A Worked Example: Fitting a Three-Helix Minibinder to a DUF4333 Domain

The target is a DUF4333 domain-containing protein from Nocardiaceae; DUF stands for "domain of unknown function". The binder is a minibinder of 88 residues.

Target sequence: MRARPVTPSTALTGGIAEIACENAIEDQLKAPSTADFPDTNSKRISGGAFDVRGIVDSENAFGGTVRNYFGCTVAPAGYDKHRVTVNELTNN

Starting design: SKVMKYLNIGKNLLEFLEERRDDPKIAKYAKLVAKKLKKFLKAYQKGEASDEKLERLVRKFIRRALRLLREEFPEYREDFDEIEEMMN

Predicted starting complex, target first:
């Protein structure tokens, strides 16, 4: 049986965390196909996890643009998986 | 259409990543890129946004993915440069 190394630092990076967070944010939007992410950034935190924050612009039911601020924690979840927790998705 | 042009370039990037998925970081990028390209294709097929807007969003995503991949995999910088040149 082949060993399966699972370490947070080898599989999860800031870039991966940013895209994973954005995908999770889109899943919470009413019109995700219009979503634009002008500013997404990440910071490493303990446990090989990342704190991801940014801005998402999307369209509301009236055709106007709504800006939301989001925050996620993206953490290793064993065996080459990660868990995204959306901590914030709010208007300013 | 220009949306399909950029989606096809994204597919080329995805194929490059899929060939190298023994690397767990590349495997994760492949999964995330595939998910995003599928969302864009669905939006295009359903007319959920204008072609101009979708073209911009797809282009922006591919350029961002290439920037991140170039930083994390400098050994493949030339391959990512070739894909980005297809965008021009």
């Amino acid at each position: 049986m082949r060993a399966r190394p699972v370490t947070p630092s080898t599989a999860l990076t800031g870039g991966i965390a940013e895209i994973a967070c954005e995908n999770a944010i889109e899943d919470q939007l009413k019109a995700p196909s219009t979503a634009d992410f002008p500013d997404t950034n990440s910071k490493r935190i303990s446990g090989g996890a990342f704190d991801v924050r940014g801005i998402v612009d999307s369209e509301n039911a009236f055709g106007g643009t709504v800006r939301n601020y989001f925050g996620c924690t993206v953490a290793p979840a064993g065996y080459d998986k990660h868990r995204v927790t959306v901590n914030e998705l709010t208007n300013n | 259409s220009k949306v399909m042009k950029y989606l096809n370039i994204g597919k080329n990037l995805l194929e490059f990543l899929e060939e190298r998925r023994d690397d767990p970081k590349i495997a994760k990028y492949a999964k995330l890129v595939a998910k995003k390209l599928k969302k864009f294709l669905k939006a295009y097929q359903k007319g959920e946004a204008s072609d101009e807007k979708l073209e911009r969003l797809v282009r922006k995503f591919i350029r961002r993915a290439l920037r991140l991949l170039r930083e994390e995999f400098p050994e493949y910088r030339e391959d990512f440069d070739e894909i980005e040149e297809m965008m021009n």

The starting design lays its second and third helices against the target. At the center, the binder's Tyr29, Leu32, Phe61 and Leu68 cover a greasy patch made by the target's Gly15, Ile16, Ile19 and Ala20. Around that patch the target is rich in acids, and the binder meets them with bases: Lys35, Lys36 and Lys39 face the target's Glu26 and Asp27, Arg64 faces Glu18 and Glu22, Arg56 and Lys60 face Asp36, and Lys53 faces Glu59. At one edge, the binder's Lys25, Lys28 and Glu72 reach the target's Ala11, Thr13 and Asp80. Everything below, structures and binding effects alike, is computed; nothing has been measured. Each variant is compared with the baseline, the best design so far.

The first variant is Y29S/E48Q/K53F/E72Q. In the baseline, Tyr29 lies on the target's Gly15, Ile16 and Ile19; Glu48, in a loop, only grazes Ser33 and Thr34; Lys53 rests on Thr34 and pairs with Glu59; and Glu72 hydrogen-bonds to Thr13. Relative to the baseline, the four edits together are predicted to make the interaction with the target far weaker. The model cannot place this variant reliably, so there are no new contacts to read. One plausible factor is that Phe53 cannot pair with the acid Glu59, but the edits are not separated. The baseline stays.

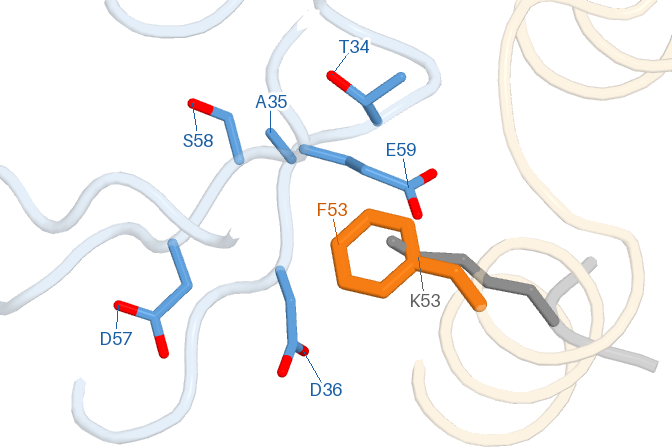
Close-up of K53F beside the target's Thr34 and Glu59, with the old side chain gray, the new one orange and the target's residues blue. These views use one predicted model apiece and draw its polar contacts as dashes; the text counts only contacts that most of the models share.

The next variant, K25R/K39Q/L68M, touches both binding helices. Lys25 sits on the target's Ala11 and Thr13, Lys39 pairs with Glu26 and Asp27 and bonds to the backbone of Asn23, and Leu68 covers Gly15 and Ile19. The variant's predicted engagement with the target likely fades, and by a large margin. Again no dependable placement emerges. Gln39 has no charge to offer the two acids, which may contribute, though K25R and L68M could matter as much. The baseline is unchanged.

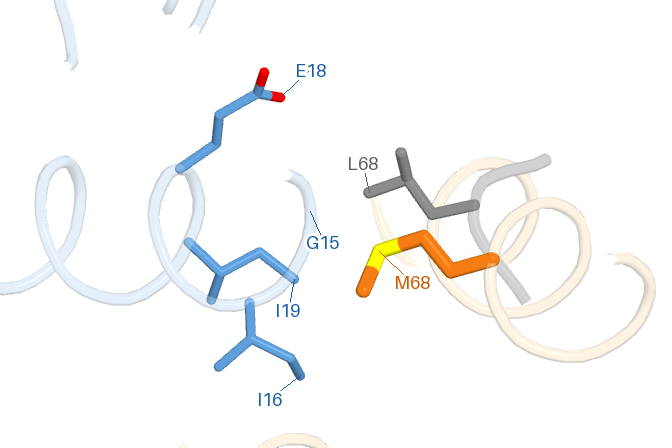
Close-up of L68M near the target's Gly15 and Ile19.

R56Y is a single edit on helix 3, where Arg56 forms a salt bridge with the target's Asp36. Assessed by computation, the binder is predicted to outperform the baseline by a wide margin. Tyr56 merely brushes Asp36, so the gain does not come from a better local contact. Elsewhere, the binder's Arg21 and Asp22 now make backbone hydrogen bonds to the target's Tyr79, and Arg21 pairs with Asp80. These may help, but the contacts do not fully explain so large a change. Tyr56 joins the baseline.

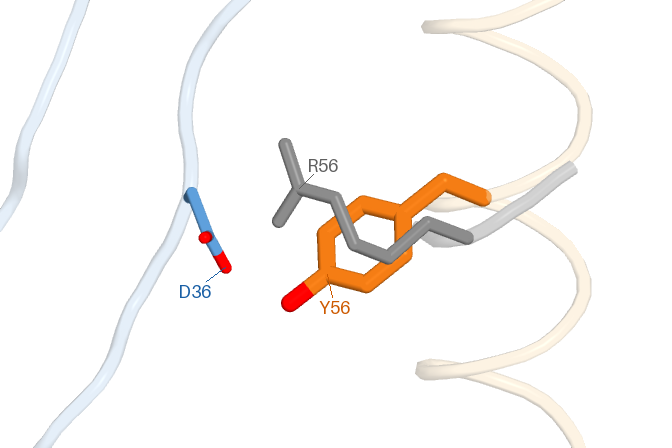
Close-up of R56Y beside the target's Asp36.

R64K exchanges one base for another on helix 3, where Arg64 pairs with the target's Glu18 and Glu22. For binding to the target, the edit is predicted to be inconsequential. Lys64 keeps both salt bridges, and a positive charge is probably what this spot needs. The loop contacts of Arg21 and Asp22 with Tyr79 and Asp80 disappear in this model at no evident cost. Arg64 stays in the baseline.

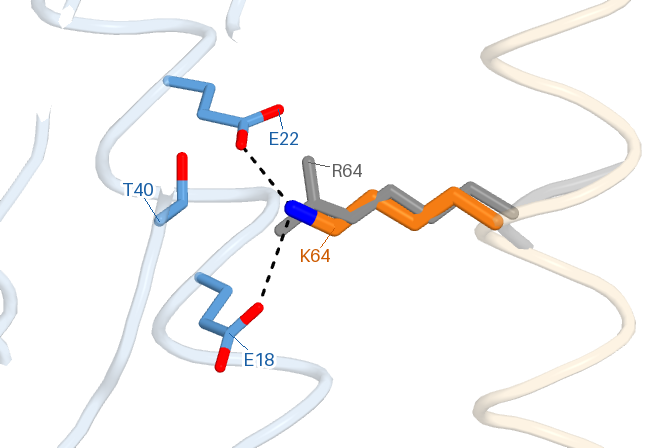
Close-up of R64K between the target's Glu18 and Glu22.

R64M tests the same position with an uncharged side chain in place of the arginine that pairs with Glu18 and Glu22. The predicted call is that it sharply reduces binding. Met64 only rests on the target's Glu22. The same loop contacts vanish as with R64K, so they are unlikely to be the cause; the loss of positive charge between two acids is the likelier one. The baseline is not altered.

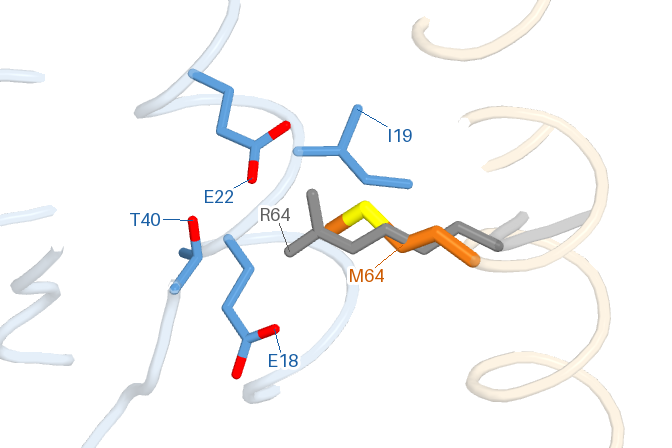
Close-up of R64M near the target's Glu18 and Glu22.

D22L lies in the loop before helix 2, where the backbone of Asp22 hydrogen-bonds to the target's Tyr79. Relative to the baseline, D22L is predicted to make the interaction with the target far weaker. Leu22 has no steady contact, and the neighboring Arg21 loses its own backbone bond to Tyr79. Yet R64K lost those bonds harmlessly, so they cannot be the whole story, and the contacts leave the size of the drop unexplained. Asp22 remains.

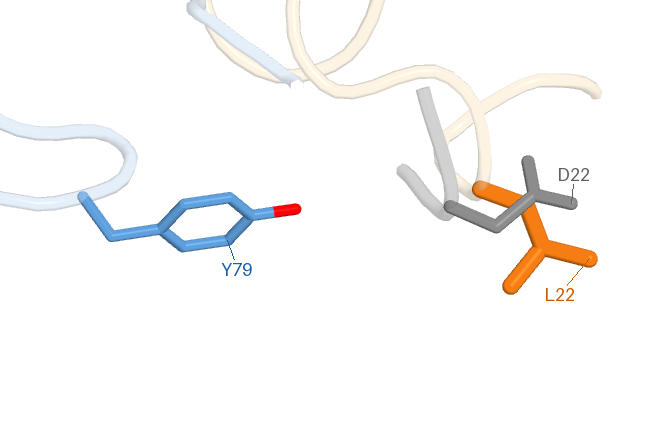
Close-up of D22L near the target's Tyr79.

P24D/K28H/K31Y/Y56K combines three edits on helix 2 with one on helix 3. Pro24 rests on the target's Ser9 and Tyr79; Lys28 bonds to the backbones of Ser9, Gly78 and Tyr79 and lies on Leu12, Ile16 and Asp80; Lys31 lies against Asp80; Tyr56 grazes Asp36. The variant's predicted engagement with the target likely fades severely. His28 keeps Ile16 and bonds to the backbone of Asp80, Tyr31 moves to His82, and Lys56 touches nothing steadily. Asp24 brings a negative charge near the target's Asp80, which may hurt, but no single edit can be blamed. The baseline stands.

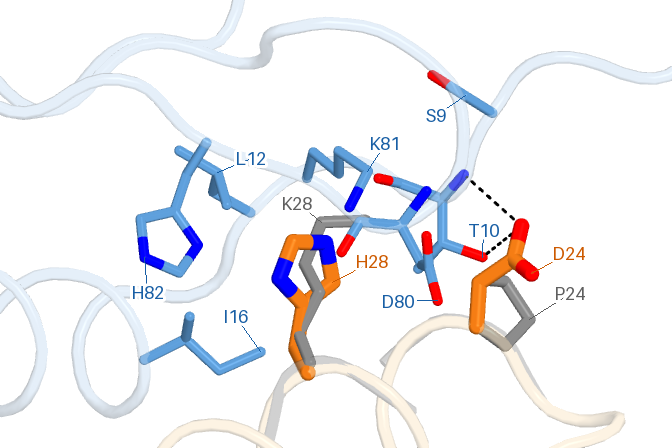
Close-up of P24D and K28H around the target's Ser9, Ile16 and Asp80.

L32M/K35V/E48S/F61K alters the center and its rim. Leu32 covers the target's Ile16, Ile19, Ala20 and His82; Lys35 pairs with Asp27 and lies on Asn23; Glu48 hydrogen-bonds to Ser33; Phe61 covers Ile19. Assessed as a set, the edits give a binder predicted to underperform the baseline by a wide margin. Met32 keeps most of its neighbors and Lys61 pairs with Glu22 and Glu26, but Val35 makes no steady contact and Ser48 barely reaches Ser33. Losing the charge opposite Asp27 is one possible reason among several. None of the four is kept.

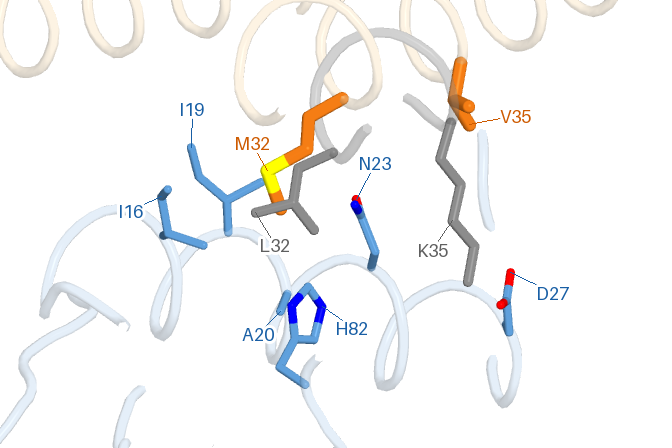
Close-up of L32M and K35V near the target's Ile16, Ile19 and Asp27.

K36Q changes a helix 2 lysine that pairs with the target's Glu26. For binding to the target, the edit is predicted to be inconsequential. Gln36 hydrogen-bonds to Asn23 and Glu26, so a polar, uncharged side chain seems able to stand in for the lysine here. Lys36 stays in the baseline.

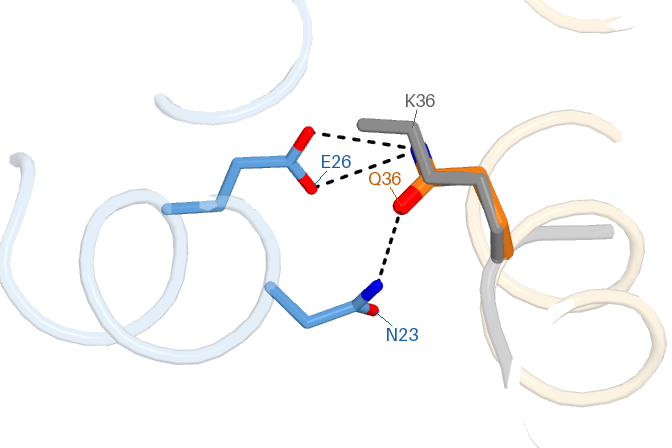
Close-up of K36Q beside the target's Asn23 and Glu26.

K28M/L57Y/K60R returns to Lys28, whose side chain bonds to the backbones of Ser9, Gly78 and Tyr79, and adds two helix 3 positions: Leu57, which covers the target's Thr34 and Asp36, and Lys60, which pairs with Asp36. The predicted call is that the set reduces binding. Tyr57 keeps both of its neighbors, and Arg60 keeps its salt bridge and adds a bond to the backbone of Phe37. Met28 touches Ala11, Leu12, Ile16, Asp80 and Lys81 but cannot make its predecessor's hydrogen bonds, a likely though unproven cause. The baseline carries on as before.

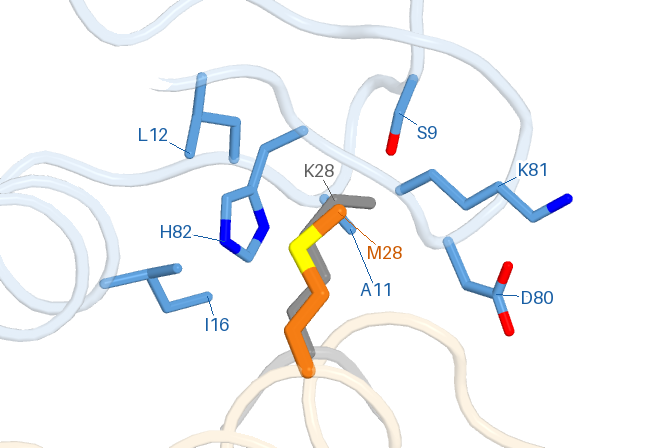
Close-up of K28M near the target's Ile16, Asp80 and Lys81.

K28Q/Y56R/A65T gives position 28 a polar, uncharged side chain in place of that lysine, restores the original arginine where Tyr56 only grazes Asp36, and changes Ala65, which has no steady contact. Relative to the baseline, the set is predicted to make the interaction with the target stronger. Gln28 hydrogen-bonds to the target's His82 and lies on Ile16, Asp80 and Lys81; Arg56 pairs with Asp36 again; Thr65 just reaches Ile19. The new polar contacts may help, but the credit cannot be divided. Gln28, Arg56 and Thr65 all enter the baseline.

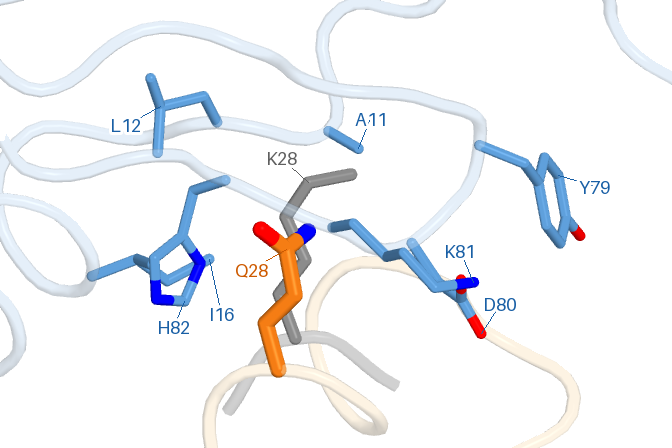
Close-up of K28Q near the target's Ile16, Asp80 and His82.

K25E/Y29A/K36E changes three helix 2 residues. Lys25 lies on the target's Ala11, Thr13 and Ile16; Tyr29 covers Gly15, Ile16 and Ile19 and bonds to the backbone of Ile16; Lys36 pairs with Glu26. The variant's predicted engagement with the target likely fades drastically. The binder settles in a different pose, and none of the three new residues has a steady contact. Acidic side chains suit this acidic surface poorly, which may be why the original placement is lost. The baseline is retained.

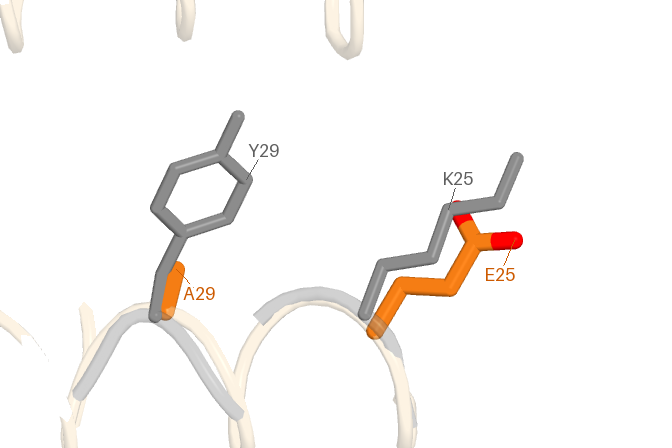
Close-up of K25E and Y29A, with the old binder laid onto the new pose and no target residue close enough to be drawn.

D22K/L57E/E72K edits the loop and helix 3. The backbone of Asp22 bonds to the target's Tyr79, Leu57 covers Thr34 and Asp36, and Glu72 bonds to Thr13 and to the backbone of Gly15. Assessed together, these edits give a binder predicted to underperform the baseline. Lys22 loses its contact, and Lys72 still rests on Thr13 but without the hydrogen bonds. Glu57 sits close to Asp36, where like charges probably repel, though the other two edits may share the blame. The baseline does not move.

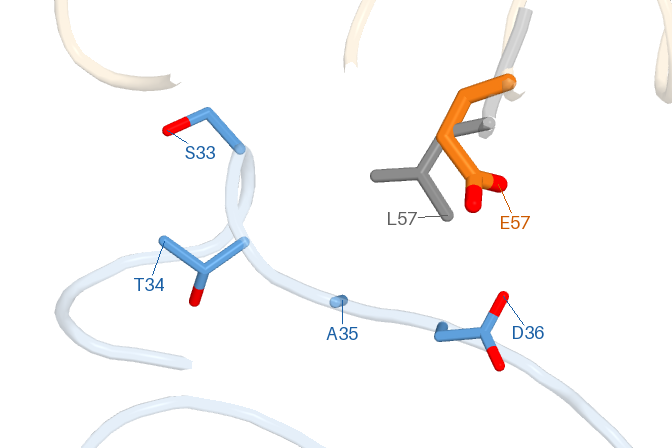
Close-up of L57E near the target's Thr34 and Asp36.

R21Q/L32T/K53H/L57F spans the loop and both helices. Arg21 now has no steady contact; Leu32 covers the target's Ile16, Ile19, Ala20 and His82; Lys53 pairs with Glu59 and lies on Thr34; Leu57 covers Thr34 and Asp36. For binding to the target, the set is predicted to be harmful. Phe57 fits, adding Ala35 to its neighbors, but His53 barely reaches Glu59 and Thr32 no longer touches Ile16 or His82. A smaller, more polar residue over the greasy patch is a likely contributor. All four edits are dropped.

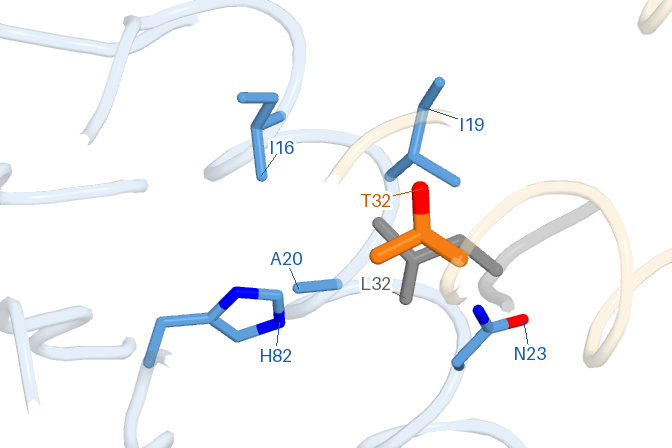
Close-up of L32T near the target's Ile16, Ile19 and His82.

R56L removes the arginine that pairs with the target's Asp36. The predicted call is that it does nothing to binding. Leu56 makes no steady contact, so that salt bridge seems to add little in this background, perhaps because Lys60 also pairs with Asp36. Arg56 stays.

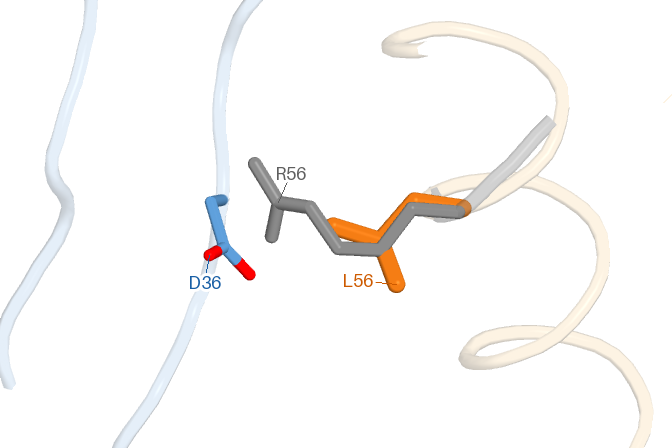
Close-up of R56L beside the target's Asp36.

D22N/P24S/Y29W/F40W affects the loop and helix 2. The backbone of Asp22 bonds to the target's Tyr79; Pro24 rests on Ala11, Tyr79 and Asp80; Tyr29 covers Gly15, Ile16 and Ile19; Phe40 grazes Ser33. Relative to the baseline, the set is predicted to make the interaction with the target stronger. Asn22 keeps its backbone bond, Ser24 gains one to Tyr79, Trp29 covers the same three residues as Tyr29, and Trp40 lies on Ser33 and bonds to its backbone. The added contacts plausibly help, but their shares are unknown. All four edits join the baseline.

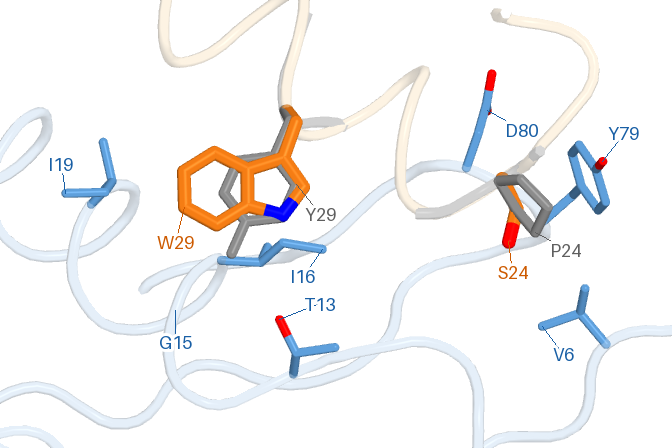
Close-up of P24S and Y29W near the target's Gly15, Ile16, Ile19 and Tyr79.

W29S isolates position 29, where Trp29 lies across the target's Gly15, Ile16 and Ile19. The variant's predicted engagement with the target likely fades. Ser29 just touches Ile16, and a small polar side chain probably leaves the greasy patch poorly covered. Trp29 remains in the baseline.

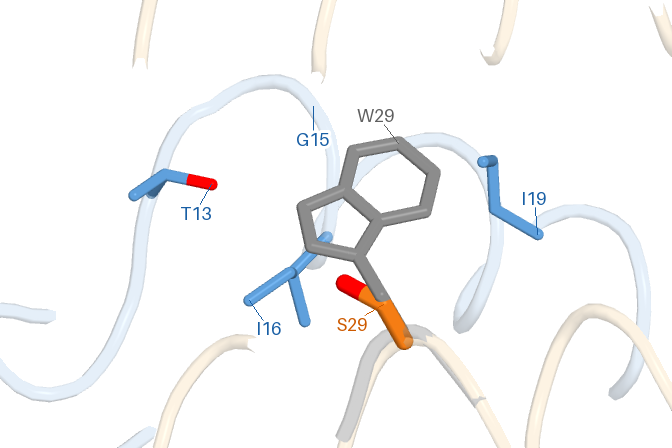
Close-up of W29S near the target's Gly15, Ile16 and Ile19.

A27G/W40L/E72H alters Ala27, which skims the target's Asp80; Trp40, which lies on Ser33 and bonds to its backbone; and Glu72, which bonds to Thr13. Assessed as a trio, the edits give a binder predicted to underperform the baseline by a wide margin. The pose shifts: His72 lands on Ser9, Leu40 barely meets Ser33, and Asn22 loses its bond to Tyr79. Leu40 cannot make the side-chain hydrogen bond of Trp40, which may matter, but the edits are not separated. The baseline holds.

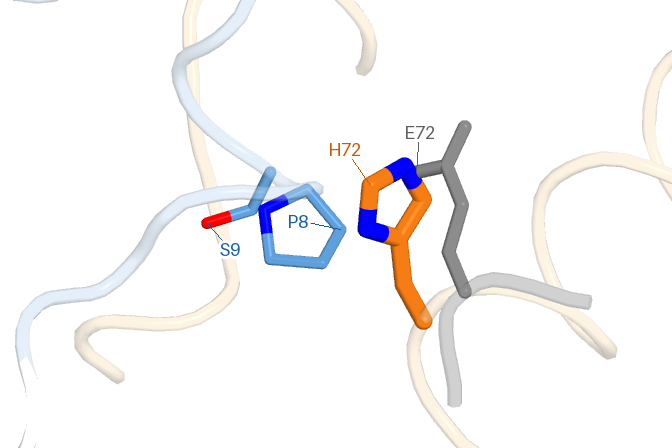
Close-up of E72H near the target's Pro8 and Ser9, with the old binder laid onto the new pose.

L32H puts histidine where Leu32 covers the target's Ile16, Ile19, Ala20 and His82. For binding to the target, the edit is predicted to be very harmful. His32 still lies on Ile19, Ala20 and His82 and even hydrogen-bonds to His82, but it loses Ile16. The extra hydrogen bond evidently does not compensate in the model, probably because a polar ring suits this greasy patch less well than leucine. Leu32 stays.

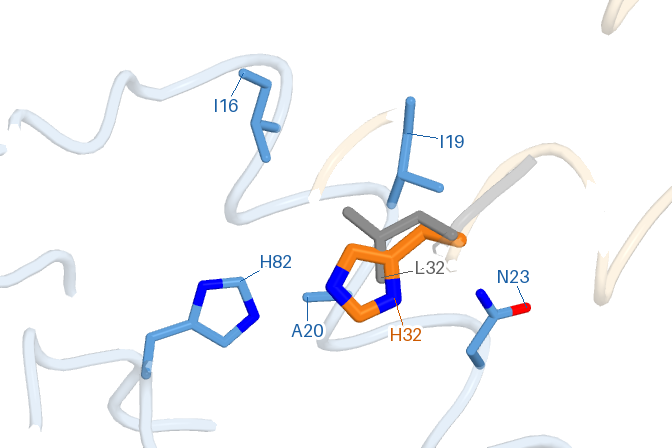
Close-up of L32H near the target's Ile16, Ile19 and His82.

The best design is therefore the baseline that carries D22N, P24S, K28Q, Y29W, F40W and A65T relative to the start, with the original Arg56 back in place. It is predicted to bind far better than the starting design.

Final design: SKVMKYLNIGKNLLEFLEERRNDSKIAQWAKLVAKKLKKWLKAYQKGEASDEKLERLVRKFIRRTLRLLREEFPEYREDFDEIEEMMN

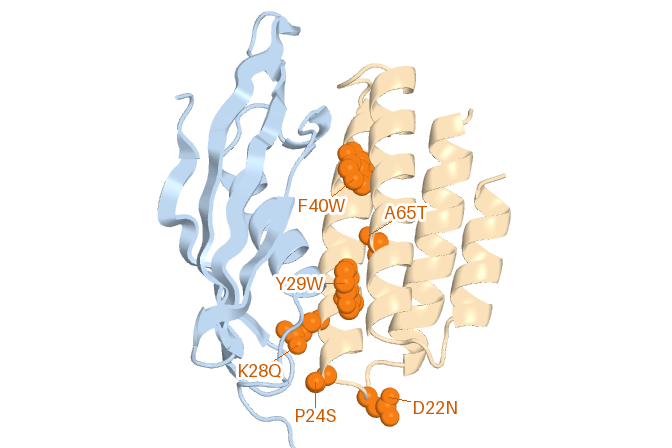
The whole final complex, with the target pale blue, the binder pale orange and the side chains that differ from the start shown as orange spheres.

Taken together, the predictions favor a binder that covers the target's Ile16, Ile19 and Ala20 with greasy or aromatic side chains and surrounds them with positive charge. Position 32 is best left as leucine: histidine alone is very costly there, and the sets containing threonine or methionine also lose. Position 29 wants a large aromatic ring; serine alone is worse than tryptophan, while tryptophan's advantage over tyrosine rests on a combined variant. Position 64 needs a base, arginine or lysine, between the target's Glu18 and Glu22. Position 36 accepts lysine or glutamine, while glutamate appears only in a set that fails badly.

Other lessons are softer. Lysines at 35, 39 and 53 face acids, and every set that replaces one of them loses, but none was tested alone. The same caution covers Leu57 and Glu72. At position 28, glutamine belongs to a set that gains, whereas methionine and histidine belong to sets that lose. In the loop, leucine at 22 is harmful, while asparagine is compatible with a gain. Position 56 is hard to read: tyrosine helps greatly in the starting design, yet arginine later returns in a set that gains, and leucine then changes nothing. What to avoid is clearer: polar residues over the central patch, loss of the positive charge at 64 and, more tentatively, new acids facing the target's own.